Client: The target is an FeS cluster biogenesis domain-containing protein, with this sequence: MELHISSLAKERLKKSLGDQPGYFKLFYDTEGCGCNGIIVILIVDQPEQFDVEIDSNLFPFLVDPKQQHNLDESMKLDAEENYPAYKLSSDSNSFGSNIRVRDIRGSKTTTDESSSCLLS

The starting nanobody is: EVQLVESGGGLVQPGGSLRLSCAASGFTGKLGAMSWVRQAPGKGLEWVATIGGSIPDADYVDSVKGRFTISRDNAKKSLYLQMNSLRAEDTAVYYCAKAAYRGLPLDYRGQGTLVTVSS

A model of the two together, with the target as the first chain:
Amino acid sequence: MELHISSLAKERLKKSLGDQPGYFKLFYDTEGCGCNGIIVILIVDQPEQFDVEIDSNLFPFLVDPKQQHNLDESMKLDAEENYPAYKLSSDSNSFGSNIRVRDIRGSKTTTDESSSCLLS
Amino acid sequence: EVQLVESGGGLVQPGGSLRLSCAASGFTGKLGAMSWVRQAPGKGLEWVATIGGSIPDADYVDSVKGRFTISRDNAKKSLYLQMNSLRAEDTAVYYCAKAAYRGLPLDYRGQGTLVTVSS
């Protein structure tokens, strides 16, 4: 599994990381009242016990192997020019187009605010 | 079974150059991102540089930018660090590692190779 990070995305991810150590992680967030999950980019202090590394052109990205089946073998991470959002895609699929970075370094809780429920 | 072996360290005067090598063995797939870290006498580990696995880019700690160059040869499963304009503060044991970008190594630290920069 490989991830190609665009030049603009690398610059922005470096700014989000800052000067402190951290790891990038692709996380499919399904918390909330039954809403479909969204992909976020986490910055974490250290890998979780079973995290797997996605190879890339610079920053290794972590992923939970249970979520790895939702992704493709070769992907691209692009950044929007004018606002802090990312797009994750492959030649055949789009995995998200308004992906945000969530820096959770120093946090012990992974509980998040509930998302809006689905209209159903 | 996975091994990393560093070499190329030695004694060098300030302003001199050394080239470190790291040979990886026991991997069954791609190496992925790789790093150099160092430990000065009596100090903790310091991240030095990382090189990505696929169409690799590189990044460096500020204190070595412009002086050190990380590179790799995927066919030989080898990692290199070209160190130029060496300073006394670069004296350390240098380790190659399976990458942790700016953090501690995730896995596979070798025995290290000593670099001494001294008049």

Consultant: All the structures and binding effects here are computed, not measured, and may be mistaken.

Client: Numbering sequentially along each chain, the first mutant is D57E, in the binder's CDR2. What happens?

Consultant: Binder Asp57 forms a salt bridge with target Lys10, pairs backbones with target Asn57 and rests against target Leu58. Computed binding is essentially unchanged, so the starting design remains our template. Glutamate keeps the bridge and pairing, which probably explains the tie, and trades the Leu58 contact for another hydrogen bond to Asn57.

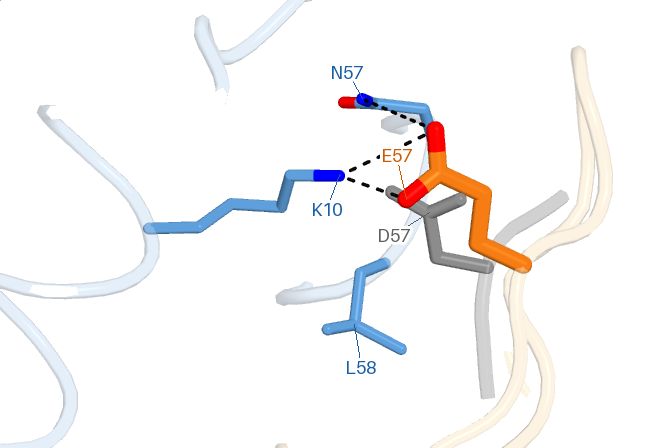
D57E beside target Lys10, Asn57 and Leu58, with the old side chain gray, the new one orange and target residues blue. Here and below, any dashes link polar atoms that lie close in one sampled model; the text goes by what most predictions agree on, which may be fewer bonds.

Client: What about R102G, in CDR3?

Consultant: Arg102 lies against target Leu17 and hydrogen-bonds to the backbone of target Gly18. The change is expected to hurt. No reliable pose emerges; losing the side chain and loosening the loop could both contribute.

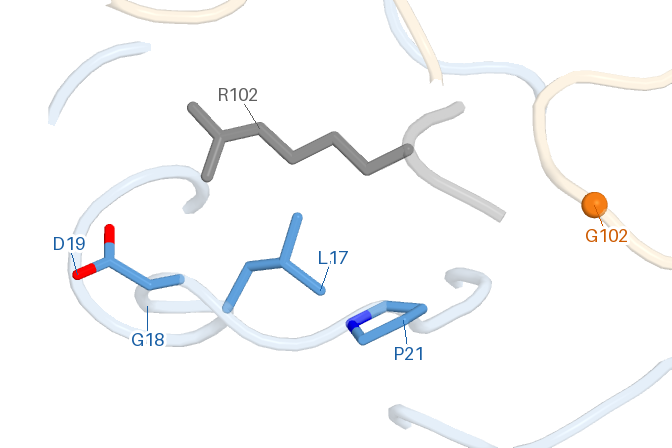
R102G overlaid on the template's pose, near target Leu17 and Gly18.

Client: And D59P with R102L?

Consultant: Asp59 pairs with target Lys14, while Arg102 meets target Leu17 and Gly18. Computed binding goes down sharply. The binder cannot be placed with confidence, and although both changes remove polar groups, their effects cannot be separated.

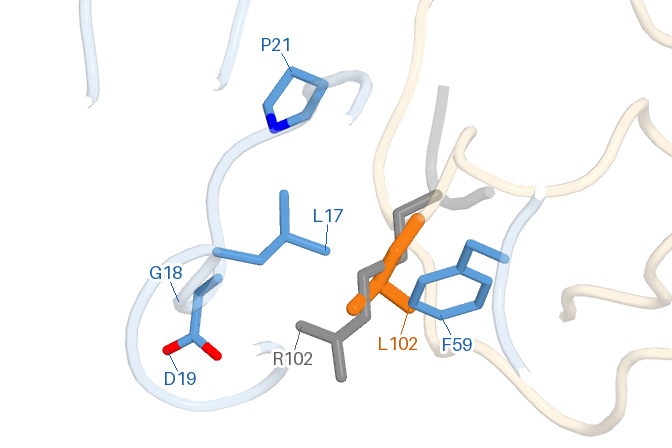
R102L near target Leu17, Gly18 and Phe59.

Client: How do S54K, R102P and L106F fare together?

Consultant: Ser54 pairs backbones with target Ser56, Arg102 touches target Leu17 and Gly18, and Leu106 sits against target Tyr23 and Pro47. This mutant underperforms in silico. Its pose is too uncertain for contacts to explain why.

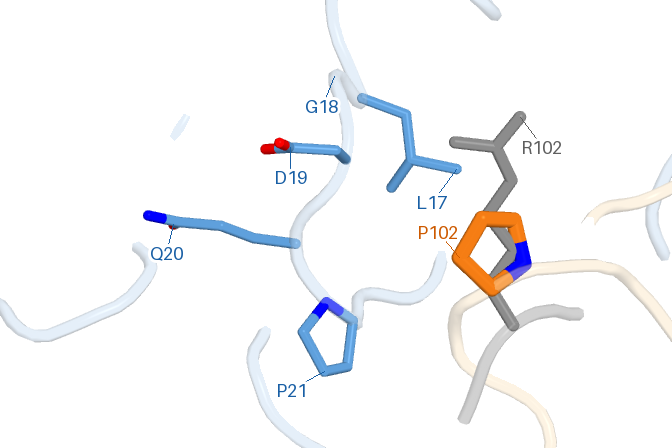
R102P near target Leu17, Gly18 and Gln20.

Client: What do G52A, D57A and Y101L do?

Consultant: Gly52 skims target residues 56 to 58, Asp57 bridges to target Lys10, and Tyr101 leans on target Leu17 and Phe59. The combination is computed to be unfavorable. There is no dependable structure, but losing a charge pair and an aromatic ring is a plausible cost.

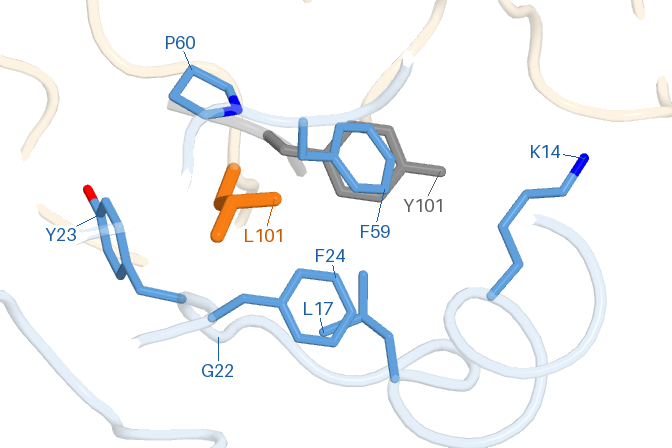
Y101L among target Lys14, Leu17, Phe59 and Pro60.

Client: Does A99V make a difference?

Consultant: Ala99, in CDR3, only grazes target Pro60. Valine is predicted to be harmless, and the template stays. It reaches target Tyr23 while binder Asp57 leaves target Leu58, perhaps an even trade.

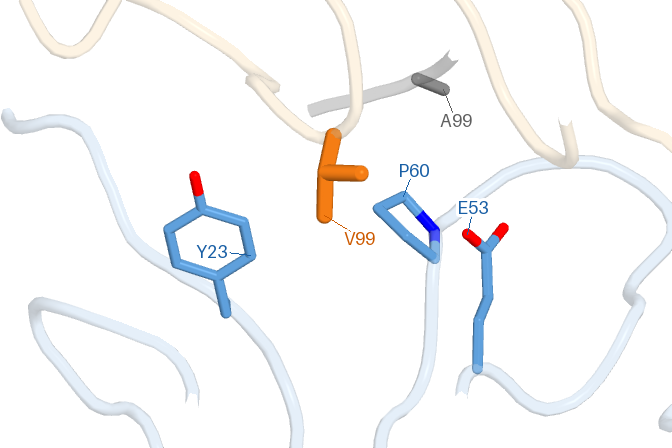
A99V with target Tyr23, Glu53 and Pro60.

Client: What about R102P alone?

Consultant: This again replaces the arginine touching target Leu17 and Gly18. Computed binding goes down, with no trustworthy pose. Flexible glycine and rigid proline both fall short, suggesting that the arginine side chain itself matters.

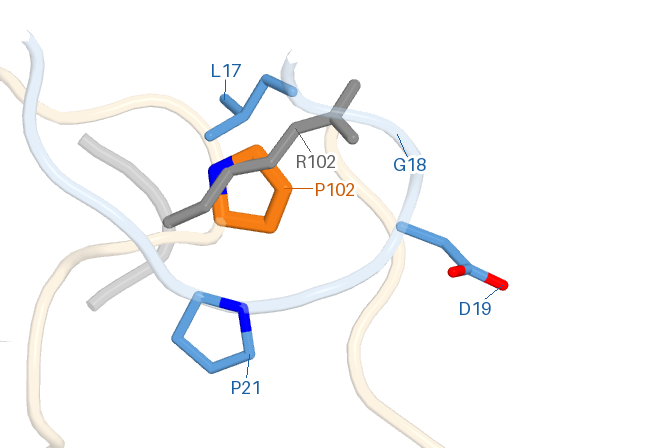
R102P beside target Leu17, Gly18 and Asp19.

Client: And A99G with L104I?

Consultant: Ala99 brushes target Pro60, and the Leu104 backbone hydrogen-bonds to target Tyr23. The pair outperforms in silico, and both changes enter the template. Gly99 makes only glancing contact and Ile104 holds nothing steadily. Elsewhere, binder Lys30 and Ser54 gain polar contacts with target Asp55, while Asp57 leaves target Leu58. The benefit may be indirect, through loop shape.

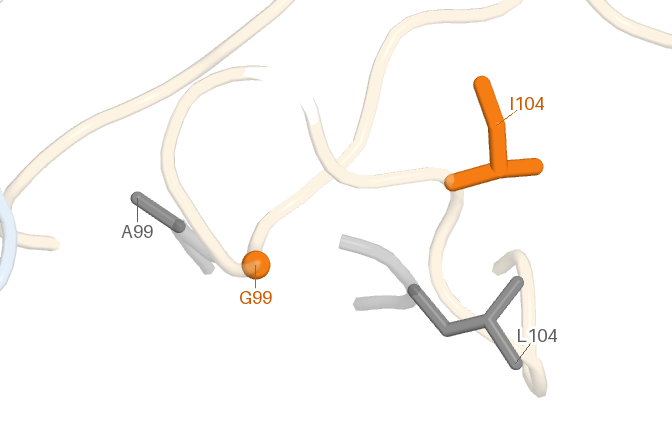
A99G and L104I, with no target residue near enough to draw.

Client: On that template, what do K30I, G53F and Y101R do?

Consultant: Lys30, in CDR1, bridges to target Glu2 and Asp55; Gly53 pairs backbones with target Ser56; Tyr101 contacts target Leu17, Leu58 and Phe59. The set is predicted to be very harmful. No convincing pose remains, so lost charge pairing, crowding and a charge on a hydrophobic patch are only candidate causes.

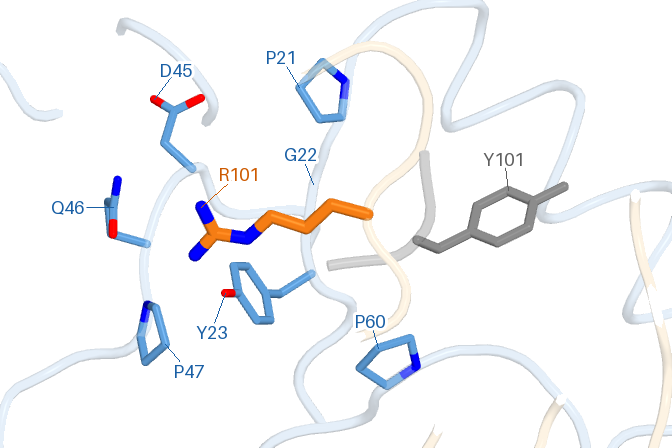
Y101R overlaid on the template's pose, with target Pro21, Tyr23 and Pro47.

Client: How about A33V, D57E and G103N?

Consultant: Ala33 touches target Pro60, Asp57 holds target Lys10 and Asn57, and Gly103 hardly reaches target Pro21. Computed binding goes up, and all three are carried forward. Val33 adds packing on target Leu58 and a backbone hydrogen bond to target Glu53. Asn103 meets target Leu17 and Asp19 and bonds to the Gly18 backbone, while Glu57 keeps its partners. Some contacts go, including Lys30's bridge to target Asp55. Better filling at 33 and 103 is the likely gain, though neither is isolated.

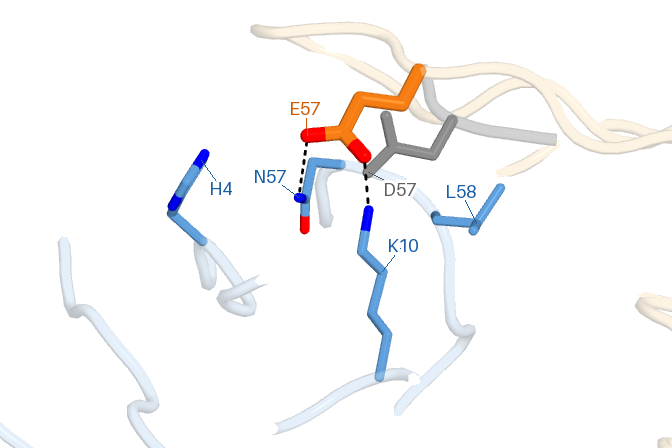
D57E with target His4, Lys10, Asn57 and Leu58.

Client: What happens with G53S and P105L?

Consultant: The Gly53 backbone bonds to target Asp55 and Ser56, and Pro105 rests on target Tyr23. These changes are expected to hurt badly. Ser53 keeps only the Ser56 bond, Leu105 scarcely meets Tyr23, and binder Lys30 loses target Glu2. Glycine and proline have unusual backbone preferences, so either replacement could distort a loop.

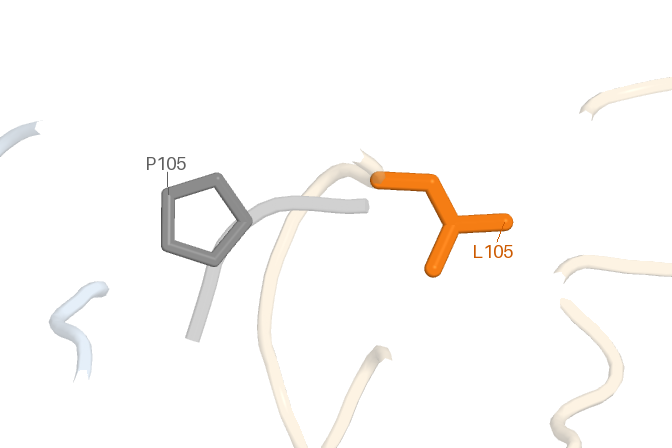
P105L, with the old binder overlaid on the new pose and no target residue near enough to draw.

Client: And P105W by itself?

Consultant: It replaces the same proline on target Tyr23, and is computed to be unfavorable. Tryptophan still touches Tyr23, but binder Asn103 loses target Leu17, Gly18 and Asp19. Proline probably helps hold its neighbors in position.

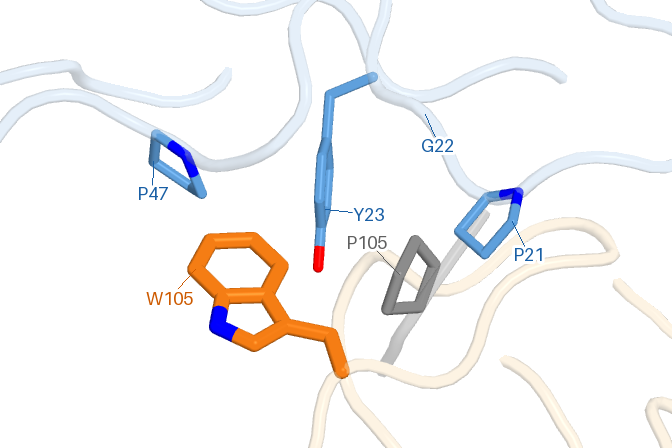
P105W near target Gly22, Tyr23 and Pro47.

Client: What if V33A, N103G and I104L restore those starting residues?

Consultant: Val33 contacts target Glu53, Leu58 and Pro60, and Asn103 holds target residues 17 to 19. In this template, Ile104 nestles among target Leu17, Phe24, Phe59 and Pro60. The mutant underperforms heavily in silico. Ala33 keeps only Pro60, Gly103 makes little contact, and Leu104 has just a backbone bond to target Tyr23. The combined loss of packing seems responsible.

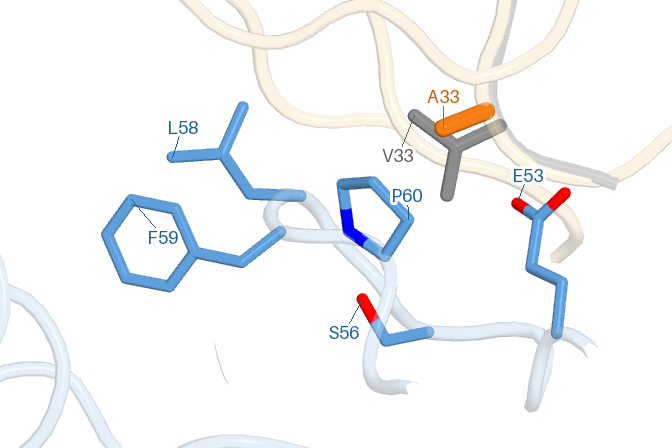
V33A with target Glu53, Leu58 and Pro60.

Client: What does D59I do?

Consultant: Binder Asp59 forms a salt bridge with target Lys14 and touches target Leu58. Computed binding drops steeply. Isoleucine touches both but cannot pair with the charge, and backbone bonds from binder Val33 and Glu57 disappear. The carboxylate may help align the surrounding interface.

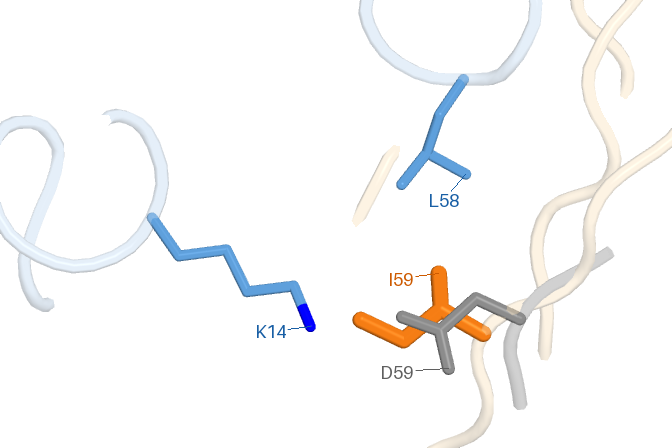
D59I beside target Lys14 and Leu58.

Client: And G32E, G52K and P105G?

Consultant: Gly32 grazes target Glu53 and Asp55, Gly52 skims target residues 56 to 58, and Pro105 sits on target Tyr23. Together the changes are predicted to be very harmful. Without a credible pose, I can only suspect acid facing acid, crowding at 52 or a slacker CDR3.

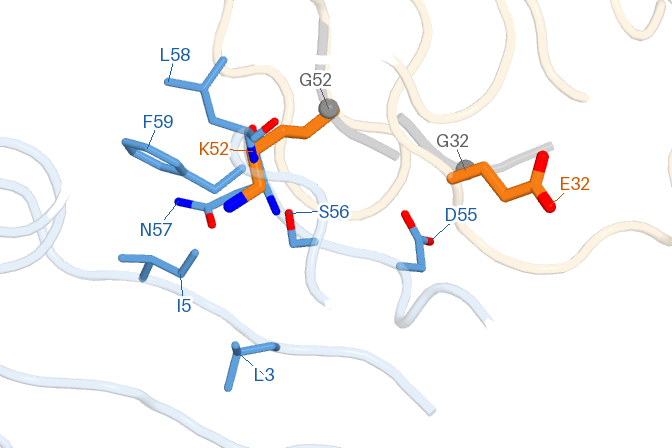
G52K and G32E overlaid on the template's pose, near target Asp55, Ser56, Asn57 and Leu58.

Client: How does E57D compare?

Consultant: Glu57 bridges to target Lys10 and both bonds and packs with target Asn57. The change is computed to be neutral, so the template keeps glutamate. Aspartate preserves all those contacts, again suggesting that either acid's length serves.

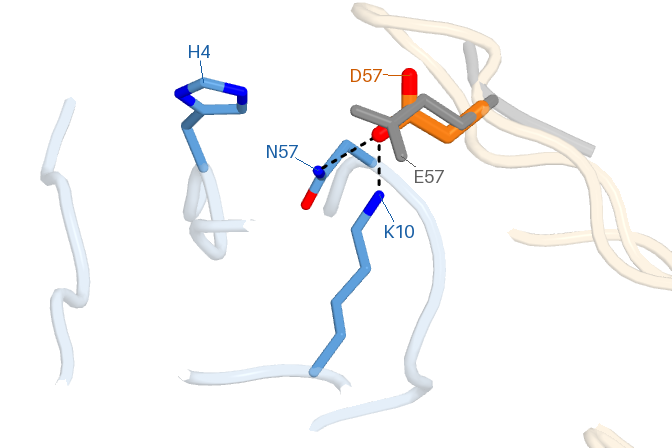
E57D with target His4, Lys10 and Asn57.

Client: What about N103Y?

Consultant: Asn103 lies against target Leu17 and Asp19 and bonds to the Gly18 backbone. Tyrosine is expected to hurt. It rests on target Pro21 instead, and binder Tyr101 loses target Pro60. A compact amide probably fits this loop's backbone better than a large ring.

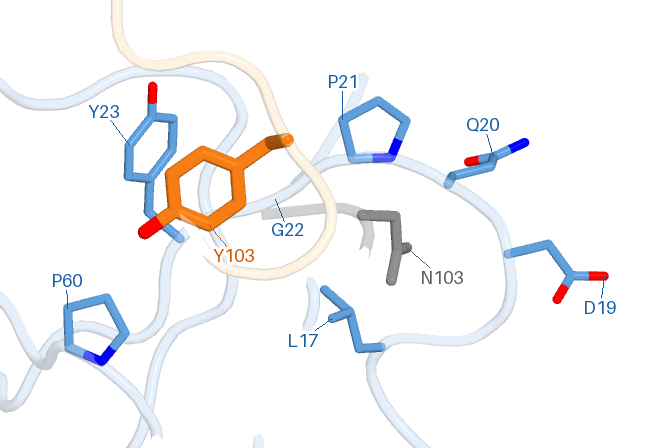
N103Y near target Leu17, Asp19 and Pro21.

Client: And D107L?

Consultant: Asp107, in CDR3, has no lasting target contact. The change is predicted to be helpful and joins the template. Leucine settles against target Tyr23 and Leu62, apparently using a hydrophobic surface that suits aspartate poorly. Binder Val33 and Lys98 also gain packing, on target Ser56 and Glu53 respectively.

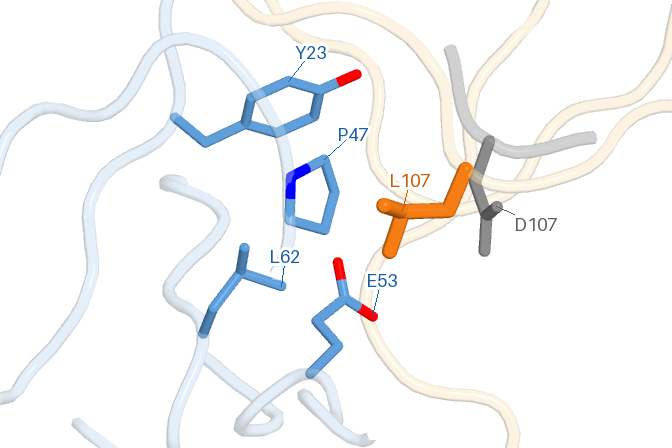
D107L with target Tyr23, Pro47, Glu53 and Leu62.

Client: What do N103G and I104L do here?

Consultant: Asn103 now touches target Leu17 and bonds to the backbones of target Gly18, Gln20 and Gly22. Ile104 sits among target Leu17, Tyr23, Phe24, Phe59 and Pro60. The pair is computed to be strongly unfavorable. Gly103 merely brushes target Pro21, and Leu104 only grazes Tyr23. Since Val33 is retained, these two positions appear important in their own right, though their shares are unresolved.

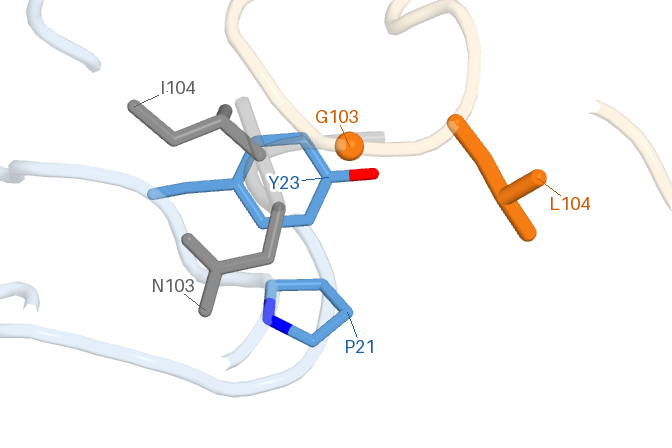
I104L and N103G near target Pro21 and Tyr23, with the old binder overlaid on the new pose.

Client: Which design comes out best overall?

Consultant: The template carrying A33V, D57E, A99G, G103N, L104I and D107L. It far outperforms the start in silico, with a confidently predicted interface. Its sequence is: EVQLVESGGGLVQPGGSLRLSCAASGFTGKLGVMSWVRQAPGKGLEWVATIGGSIPEADYVDSVKGRFTISRDNAKKSLYLQMNSLRAEDTAVYYCAKGAYRNIPLLYRGQGTLVTVSS

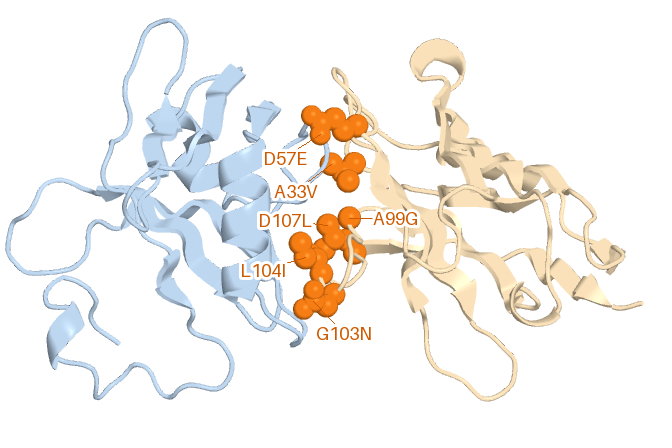
The final complex, with the target pale blue, the binder pale orange and side chains that differ from the start as orange spheres.

Client: So what does this target want from a binder?

Consultant: The predictions favor hydrophobic packing from CDR3: isoleucine at 104 among target Leu17, Phe24, Phe59 and Pro60, tyrosine at 101 beside it, and leucine at 107 on target Tyr23 and Leu62. Valine at 33 adds packing on target Leu58. They also favor asparagine at 103 to bond with the target's loop backbone, and proline at 105, probably for shape. Arginine is preferred at 102, although it ends up near the like charge of target Lys14.

Around that core, they favor CDR2 backbone pairing with target Ser56 and Asn57, either acid at 57 for target Lys10, and lysines at 30 and 98 facing target Glu2 and Glu53. Aspartate is preferred at 59, even though its salt bridge is absent from the final model.

They disfavor a hydrophobic residue at 59, glycine or proline at 102, and bulky aromatics at 103 or 105. Enlarging the glycines at 32, 52 and 53 also looks risky, though that evidence comes only from combined changes.